# Shaping an antibody against an HPr family phosphocarrier protein

A methionine projects from a helix of the target, an HPr family phosphocarrier protein from Sediminispirochaeta. Its flexible, hydrophobic side chain meets both chains of our starting antibody Fv. Every structure here, like every gain, loss and neutral effect, is a computational estimate rather than a measurement.

Target: MVERTAAIKNRAGIHVRPSGVIIGALNELPVDVRAESDGYEVELNSVMALLSLGLVAGDRVKLKIEGSEAQKYADQIVELFERRYDFPPKENTPQKE

Starting antibody: VH: QVQLVQSGAEVKKPGSSVKVSCKASGGDLRRDTRSWVRQAPGQGLEWMGWIVAVRGATNYAQKFQGRVIITADESSNTAYMELNSLKSEDTAVYYCAKVNYRRADDDDDSLSSQFEIWGQGTMVTVSS VL: DIVLTQTPLSLPVSLGDQASISCRSSQSLLSGGIYYYFHWYLQKPGQSPKLLIYKTKNRASGVPDRFSGSGSGTDFTLKISRVEAEDLGVYFCSQEDFFDSSTFGAGTKLELK

In silico complex, binder last:
């Protein structure tokens, strides 16, 4: 099990669209991730679970990463949470299904 | 233990709307969720949508897109499901449900089903 | 769309029997980069549904150990080792995707012979 702390940098925090991107990306990785904020811990297996943490800009989230390859993906997972999602790109934004 | 209490039964005419309330007896407003499911008489369960109360984030089943509006009132710990343009096939018991997330120092596993805790149901009858 | 097909739709039993209920998914619930979670609910006569088994095999709080869940991919099973009167009712399987969209099976009625 690998632990990391991420600082939320997205100005609007982790709302529905970033949640979909994060959960979708985590589902592609051979790891299980739990996130803890404000004394509550959730498995990062759904958008509703991630939204329930109510992460806003400046919050810190503890990430508990499990699996034989947890160390390999740890920095990538931290980056997903620290990424800025709210400025418009030139391409289409990811859409939830 | 958190309990969900729903508003009483309603009889409606086709073309009208219904708004069902669902009040929780506790829980953290930041982690407050409500999911809505209906059950026509003698039939199975059909998911309608959910809300995560912080920022009012919603997701609706495609079947109900454009007819359902789910809202939450954080001050009263109450969620609402409004179904518009009612038809006779909307006659059903409407349930609300929620997940109850645990604190990190709890030795119980976290539950991840949005239907962990259920309200008592609200019968909505749509008839001419 | 994922379709969950339960068999049997009606399961007559005597108290003390073993019971086995199957649920089949139209798609593998382990496929691709999409996580699907599989759950069982019991609706006793005149009551709301209640969570029975979550994530295929985990008993919800207060659920007796005579209930067990198993399966993977497309085939899932709920077993009751010794049916008691309080176990009678309709059992629903369900799946939940990572956006928390859910579908349910049509139900299996566990009833006395």
């Amino acid at each position: 099990m690998v632990e990391r702390t991420a600082a939320i940098k997205n100005r609007a925090g982790i709302h529905v669209r970033p949640s979909g991107v994060i959960i979708g990306a985590l589902n592609e990785l051979p790891v299980d991730v739990r996130a803890e904020s404000d004394g509550y811990e959730v498995e990062l297996n759904s958008v509703m679970a991630l939204l329930s943490l109510g992460l806003v800009a400046g919050d810190r989230v503890k990430l508990k990463i499990e699996g034989s390859e947890a160390q390999k993906y740890a920095d990538q997972i931290v980056e997903l949470f620290e990424r800025r999602y709210d400025f418009p790109p030139k391409e289409n934004t990811p859409q939830k299904e | 233990q958190v309990q969900l209490v729903q508003s009483g039964a309603e009889v409606k005419k086709p073309g009208s709307s219904v708004k069902v309330s669902c009040k929780a007896s506790g829980g953290d407003l930041r982690r407050d969720t409500r999911s809505w499911v209906r059950q026509a008489p003698g039939q199975g369960l059909e998911w309608m949508g959910w809300i995560v109360a912080v920022r009012g984030a919603t997701n609706y089943a495609q079947k109900f897109q454009g007819r359902v509006i789910i809202t939450a009132d954080e001050s009263s710990n109450t969620a609402y499901m409004e179904l518009n343009s009612l038809k006779s096939e909307d006659t059903a018991v409407y349930y609300c449900a929620k997940v109850n997330y645990r604190r990190a120092d709890d030795d119980d596993d976290s539950l991840s089903s949005q239907f962990e805790i259920w309200g008592q149901g609200t019968m909505v009858t749509v008839s001419s | 769309d994922i379709v969950l097909t339960q068999t049997p739709l009606s399961l007559p039993v005597s108290l003390g029997d073993q019971a086995s209920i199957s649920c089949r998914s139209s798609q593998s619930l382990l496929s691709g980069g999409i996580y699907y979670y599989f759950h069982w609910y019991l609706q006793k006569p005149g009551q709301s549904p209640k969570l029975l088994i979550y994530k295929t095999k985990n008993r919800a709080s207060g659920v007796p150990d005579r209930f067990s869940g198993s399966g993977s991919g497309t085939d899932f099973t709920l077993k009751i080792s010794r049916v008691e009167a309080e176990d009678l009712g309709v059992y629903f399987c369900s799946q939940e995707d990572f956006f928390d969209s859910s579908t349910f099976g049509a139900g299996t009625k566990l009833e006395l012979k």

Numbering runs sequentially along each chain, not by an antibody scheme. Antibody residues are marked heavy or light, and unmarked residues belong to the target.

The methionine, Met48, touches heavy Thr33, heavy Trp50, heavy Val52 and light Asp100. Nearby, CDR-L3 lies against Gly20, Ile23, Gly24 and Val47, while CDR-H3 reaches the strand carrying Tyr40. Each round mutates the current lead, initially this design.

## Round 1

Heavy Arg31Leu + heavy Thr58Arg + light Tyr37Gln ranks far lower than the start. In CDR-H1, leucine gives up the arginine's contact with Tyr40, and in CDR-L1, glutamine only grazes Asn45. Heavy position 58 has no stable partner before or after. The antibody shifts, and heavy Arg55 loses its hydrogen bond to Ala12. Shortening two contacting side chains plausibly loosens the fit.

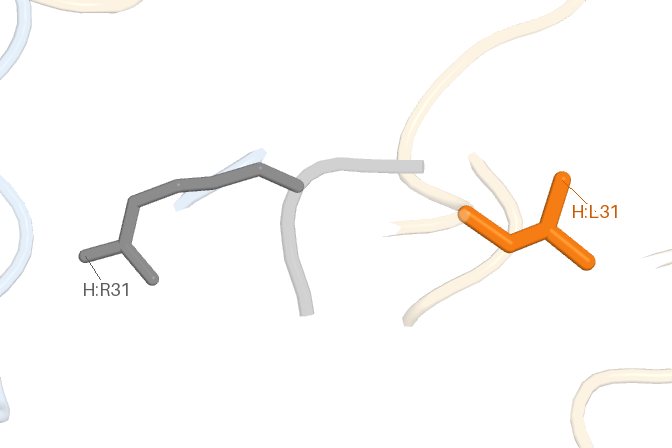
Heavy Arg31Leu, with the old binder overlaid on the new pose, old side chain gray and new orange; target residues, blue in close-ups, are too distant to appear here. Each close-up shows one of several predicted models, with close polar atoms joined by dashes; the discussion ignores those that don't recur across predictions.

## Round 2

Heavy Tyr101Asn + heavy Arg103Tyr + light Asp100Ser ranks far higher and becomes the current lead. In CDR-H3, heavy Arg103 touched only Tyr40. In the shifted pose, its tyrosine replacement lies against Arg34, Glu41, Val42 and Glu43 and forms a backbone-to-backbone hydrogen bond with Glu41. Heavy Asn101 keeps Ala49 and Ser52 but releases Val42.

Light Ser100 still touches Met48, without the aspartate's hydrogen bonds to Ser46 and the Met48 backbone. The broad strand contact may outweigh these losses, although no mutation is tested alone.

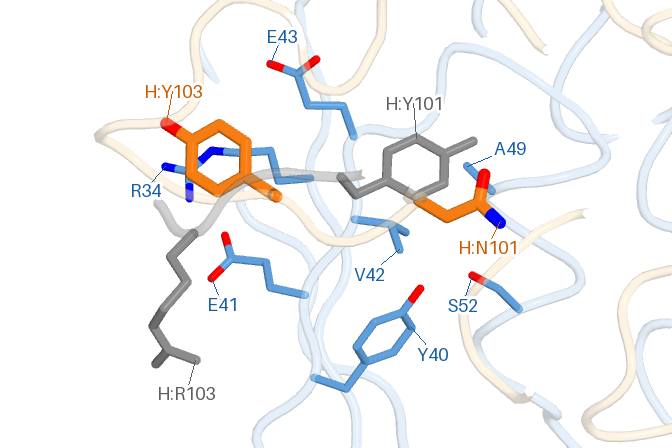
Heavy Tyr101Asn + heavy Arg103Tyr near Arg34, Glu41, Val42, Glu43, Ala49 and Ser52, with the old binder overlaid on the new pose.

## Round 3

Heavy Thr33Asn + heavy Val52Ile + light Phe99Tyr is computed to be unfavorable. Heavy Asn33 still meets Met48, but the larger heavy Ile52 loses Ser52, and light Tyr99 loses Val16. Contacts from heavy Asn101 to Ser52 and heavy Gln114 to Met48 also disappear. This suggests a poorer fit along the Met48 helix, which new hydrogen bonds elsewhere do not offset.

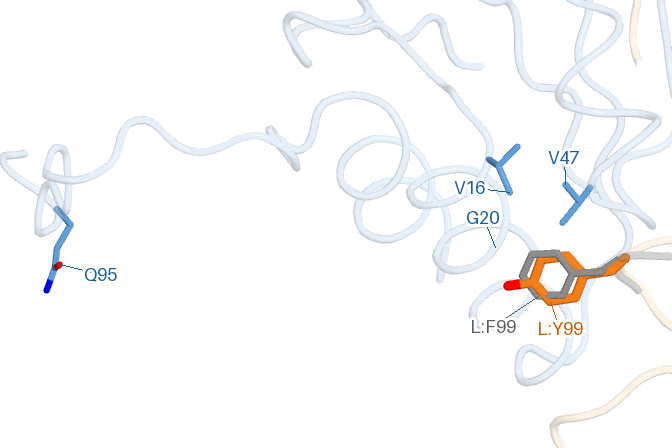
Light Phe99Tyr with Val16, Gly20 and Val47.

## Round 4

With heavy Tyr103Met + heavy Leu111Val + light Gly33Asp, the design ranks lower. Methionine retains none of the tyrosine's strand contacts, while the other two positions lose only glancing ones. The pose shifts, and heavy Asn101 leaves Ala49 and Ser52. A flat tyrosine ring may settle on this strand more readily than a flexible chain.

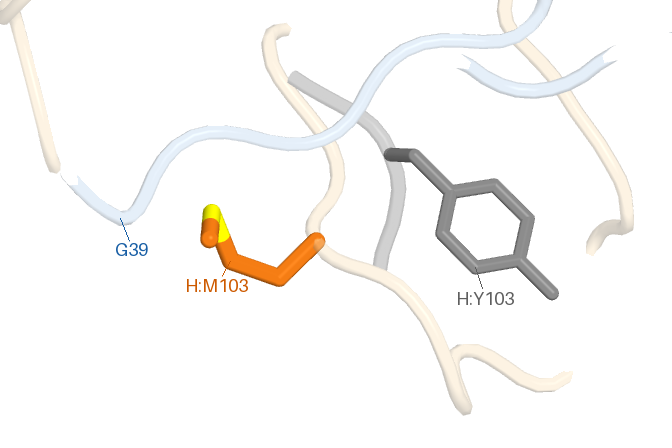
Heavy Tyr103Met near Gly39, with the old binder overlaid on the new pose.

## Round 5

Heavy Arg31Tyr + heavy Asn101Arg + heavy Tyr103Trp ranks far lower. Heavy Tyr31 adds contact with Leu53 but lacks the arginine's hydrogen bond to the Ser52 backbone. The antibody moves, heavy Arg101 loses Ala49 and Ser52, and heavy Trp103 reaches only Tyr40. In this combination, an aromatic ring is apparently not enough to preserve the strand pairing.

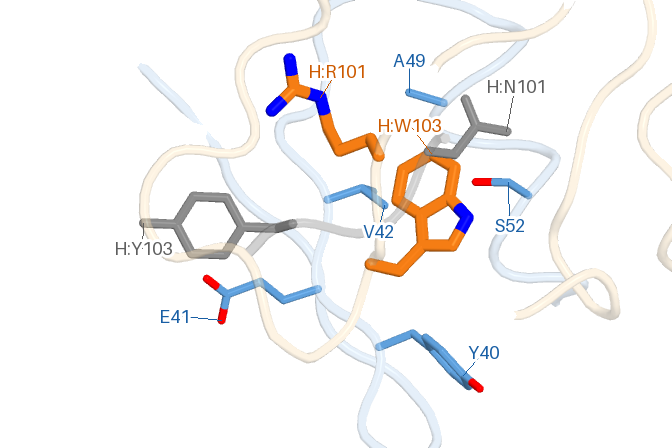
Heavy Tyr103Trp + heavy Asn101Arg near Tyr40, Glu41, Val42, Ala49 and Ser52, with the old binder overlaid on the new pose.

## Round 6

Heavy Val54Ile + heavy Gly56Asp + light Phe99Tyr is computed to be favorable, and all three mutations enter the current lead. Their own contacts explain little: heavy Ile54 keeps Ser52 and Gly54, heavy Asp56 has no stable partner, and light Tyr99 again loses Val16.

The gains lie elsewhere. Heavy Arg55 now hydrogen-bonds to the backbone at Ala12 and Ile14, and heavy Arg31 does so at Leu53. The CDR-H2 changes may help position these arginines, whose guanidinium groups suit backbone carbonyls.

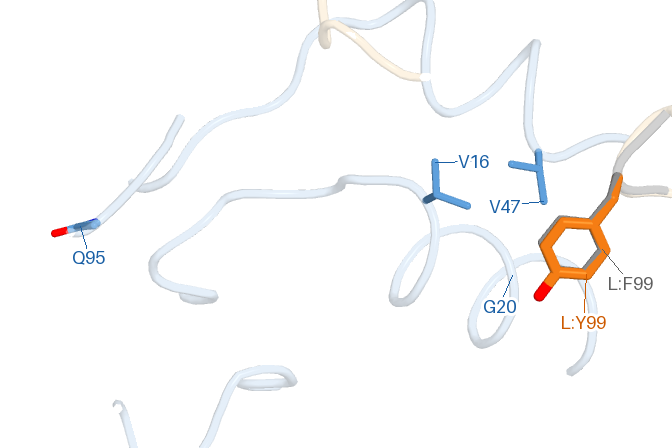
Light Phe99Tyr beside Val16, Gly20 and Val47.

## Round 7

Heavy Ile54Val + light Gly33Asn + light Phe98Tyr is computed to be roughly neutral, so the lead stays. Heavy Val54 touches the same residues as isoleucine, and light Asn33 makes no lasting contact. Light Tyr98 loses Gly20 but keeps Ile23, Gly24, Val47 and its backbone hydrogen bond. Conservative changes seem tolerated here.

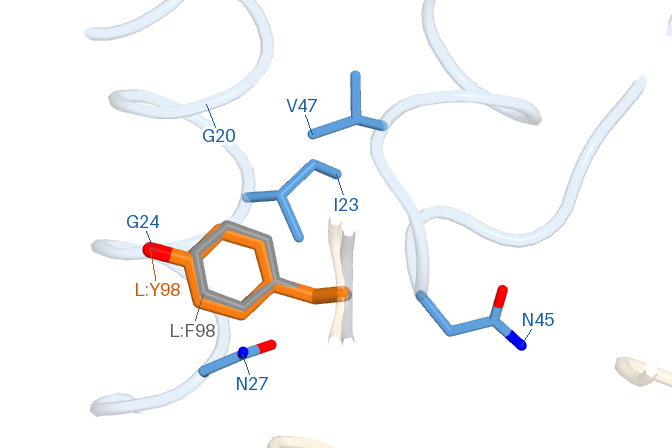
Light Phe98Tyr with Gly20, Ile23, Gly24 and Val47.

## Round 8

Heavy Arg55His + heavy Arg102Asp + light Tyr37Arg is computed to be strongly unfavorable. The shorter histidine bonds to Ile14 but no longer to Ala12. Heavy Asp102 stays against Tyr40 while losing hydrogen bonds to it and to Gly39, and light Arg37 only brushes the target. Fewer hydrogen bonds are a likely cost, perhaps compounded by negative charge beside an acidic strand.

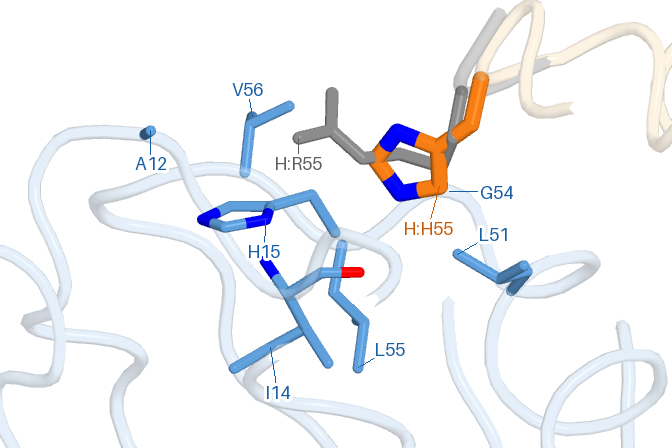
Heavy Arg55His with Ala12, Ile14, Leu51 and Gly54.

## Round 9

After heavy Arg55Leu + heavy Ala57Asp + light Tyr37Pro, the design ranks far lower. It adopts a different pose, with heavy Leu55 against target Lys9 and Ala57, heavy Asp57 salt-bridged to Arg84, and light Pro37 disengaged. Leucine's side chain cannot donate hydrogen bonds, and aspartate is a poor replacement for alanine beside hydrophobic Leu51. Either could undermine the previous arrangement, as could proline's backbone constraint.

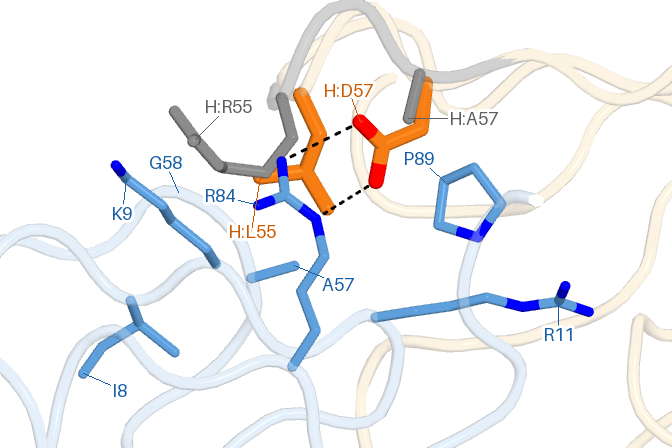
Heavy Arg55Leu + heavy Ala57Asp near target Lys9, Ala57 and Arg84, with the old binder overlaid on the new pose.

## Round 10

Light Gly33Ser + light Phe98Tyr + light Ser100Leu ranks far lower. Leucine loses the serine's contact with Met48. Light Tyr98 no longer rests on Gly20 or Val47, though its backbone bond survives. Because that tyrosine is tolerated in round 7 and light position 33 remains out of contact, suspicion falls on leucine, which may be too bulky here.

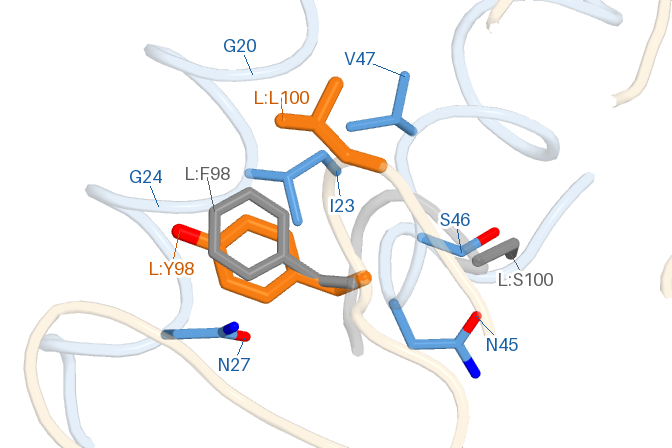
Light Phe98Tyr + light Ser100Leu with Gly20, Ile23, Gly24, Ser46 and Val47.

## Round 11

The combination heavy Ile54Val + heavy Asn101Tyr + light Phe98Val is computed to be strongly unfavorable. Heavy Val54 keeps its partners, while heavy Tyr101 trades Ser52 for Met48. Light Val98 retains Ile23 and the backbone bond but no longer covers Gly20, Gly24 or Val47. Both the missing light-chain ring and the added heavy-chain bulk may contribute.

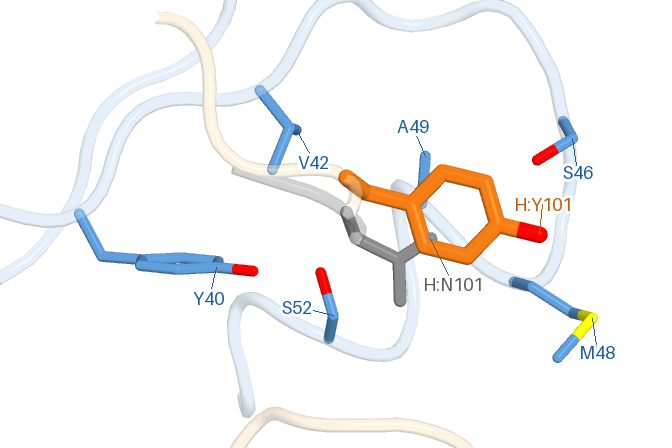
Heavy Asn101Tyr with Met48, Ala49 and Ser52.

## Round 12

Heavy Arg102Trp + heavy Asp109Arg + light Ser100Asp ranks lower. Tryptophan touches Tyr40 without the previous hydrogen bonds to it and Gly39, and heavy Arg109 merely skims Glu43. Light Asp100 restores its bonds to Ser46 and Met48, but packing is lost elsewhere at Val47, Met48 and Ser52. Regained hydrogen bonds need not mean a better interface overall.

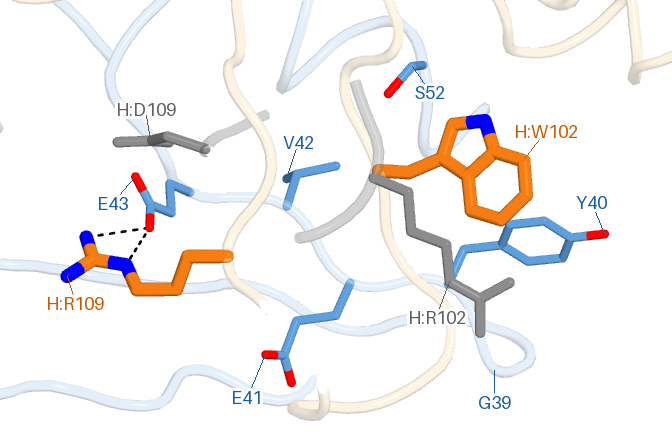
Heavy Arg102Trp + heavy Asp109Arg with Gly39, Tyr40 and Glu43.

## Round 13

Heavy Ala57Phe + heavy Asn101His + light Tyr35Asn is computed to be unfavorable. Phenylalanine extends beyond Leu51 to His15 and Val16. However, histidine exchanges Ser52 for Met48, as tyrosine does in round 11, and light Asn35 loses Asn27. Hydrogen bonds from heavy Arg31 to Leu53 and heavy Arg55 to Ala12 also vanish. These losses seem to outweigh the added hydrophobic contact.

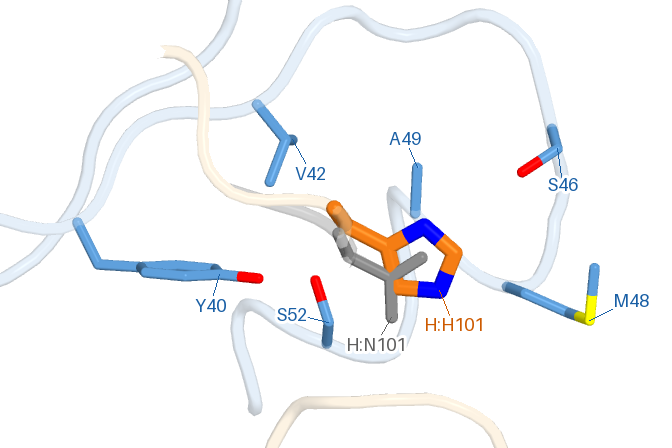
Heavy Asn101His with Met48, Ala49 and Ser52.

## Round 14

With heavy Arg31Lys + heavy Asp109Asn + light Tyr99Glu, the design ranks far lower. Lysine preserves the charge and the Tyr40 contact but not the bonds to the Ser52 and Leu53 backbone, suggesting that arginine's forked tip matters. Light Glu99 leaves Gly20 and scarcely reaches Val47, a nonpolar patch ill suited to a carboxylate. Heavy position 109 stays out of contact.

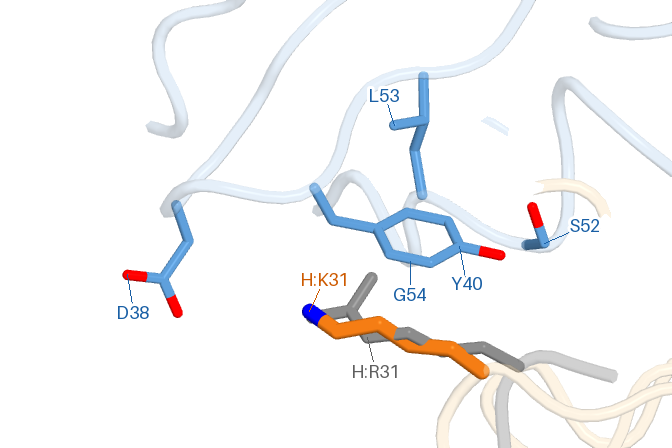
Heavy Arg31Lys with Tyr40, Ser52 and Leu53.

## Round 15

Heavy Arg55Gln + light Tyr37Phe + light Phe98Thr ranks lower. Glutamine still bonds to the target backbone, keeping Ile14 and exchanging Ala12 for Leu55, and light Phe37 settles against Asn45. Light Thr98, like valine before it, keeps only Ile23 and the backbone bond to Val47. Losing the ring is again a plausible cost.

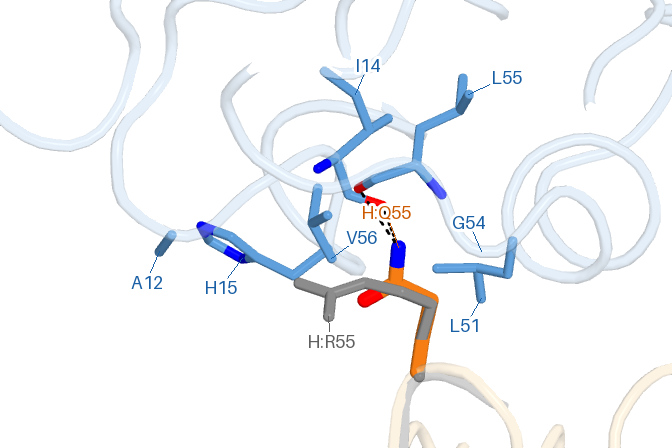
Heavy Arg55Gln with target Ala12, Ile14, Leu51, Gly54 and Leu55.

## What this target wants from a binder

The best design is the lead from round 6, which ranks far higher than the start and has a confidently predicted interface. It carries heavy Val54Ile + heavy Gly56Asp + heavy Tyr101Asn + heavy Arg103Tyr + light Phe99Tyr + light Asp100Ser.

Final antibody: VH: QVQLVQSGAEVKKPGSSVKVSCKASGGDLRRDTRSWVRQAPGQGLEWMGWIVAIRDATNYAQKFQGRVIITADESSNTAYMELNSLKSEDTAVYYCAKVNNRYADDDDDSLSSQFEIWGQGTMVTVSS VL: DIVLTQTPLSLPVSLGDQASISCRSSQSLLSGGIYYYFHWYLQKPGQSPKLLIYKTKNRASGVPDRFSGSGSGTDFTLKISRVEAEDLGVYFCSQEDFYSSSTFGAGTKLELK

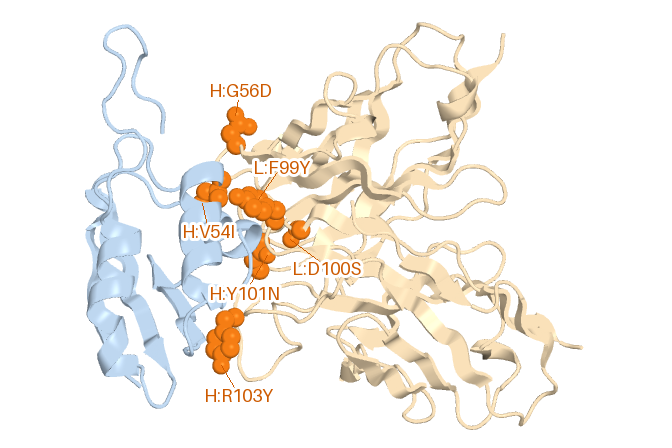
The final complex, with the target pale blue, the antibody pale orange and side chains changed from the start as orange spheres.

The predictions favor a largely hydrophobic cradle around Val47, Met48 and Leu51, built on heavy Trp50 and heavy Val52. They favor compact polar residues beside it, heavy Asn101 and light Ser100, and aromatic rings at light positions 98 and 99 over Gly20, Ile23, Gly24 and Val47. At the rim, they favor heavy Tyr103 along the Glu41 strand and arginines at heavy positions 31, 55 and 102 that hydrogen-bond to the target backbone.

Because mutations come in groups, these preferences remain inferences. The predictions discourage small residues at light 98, negative charge at light 99 or heavy 57, bulk at heavy 101 or light 100, and replacements that give up the strand pairing or the arginines' bonds to the backbone.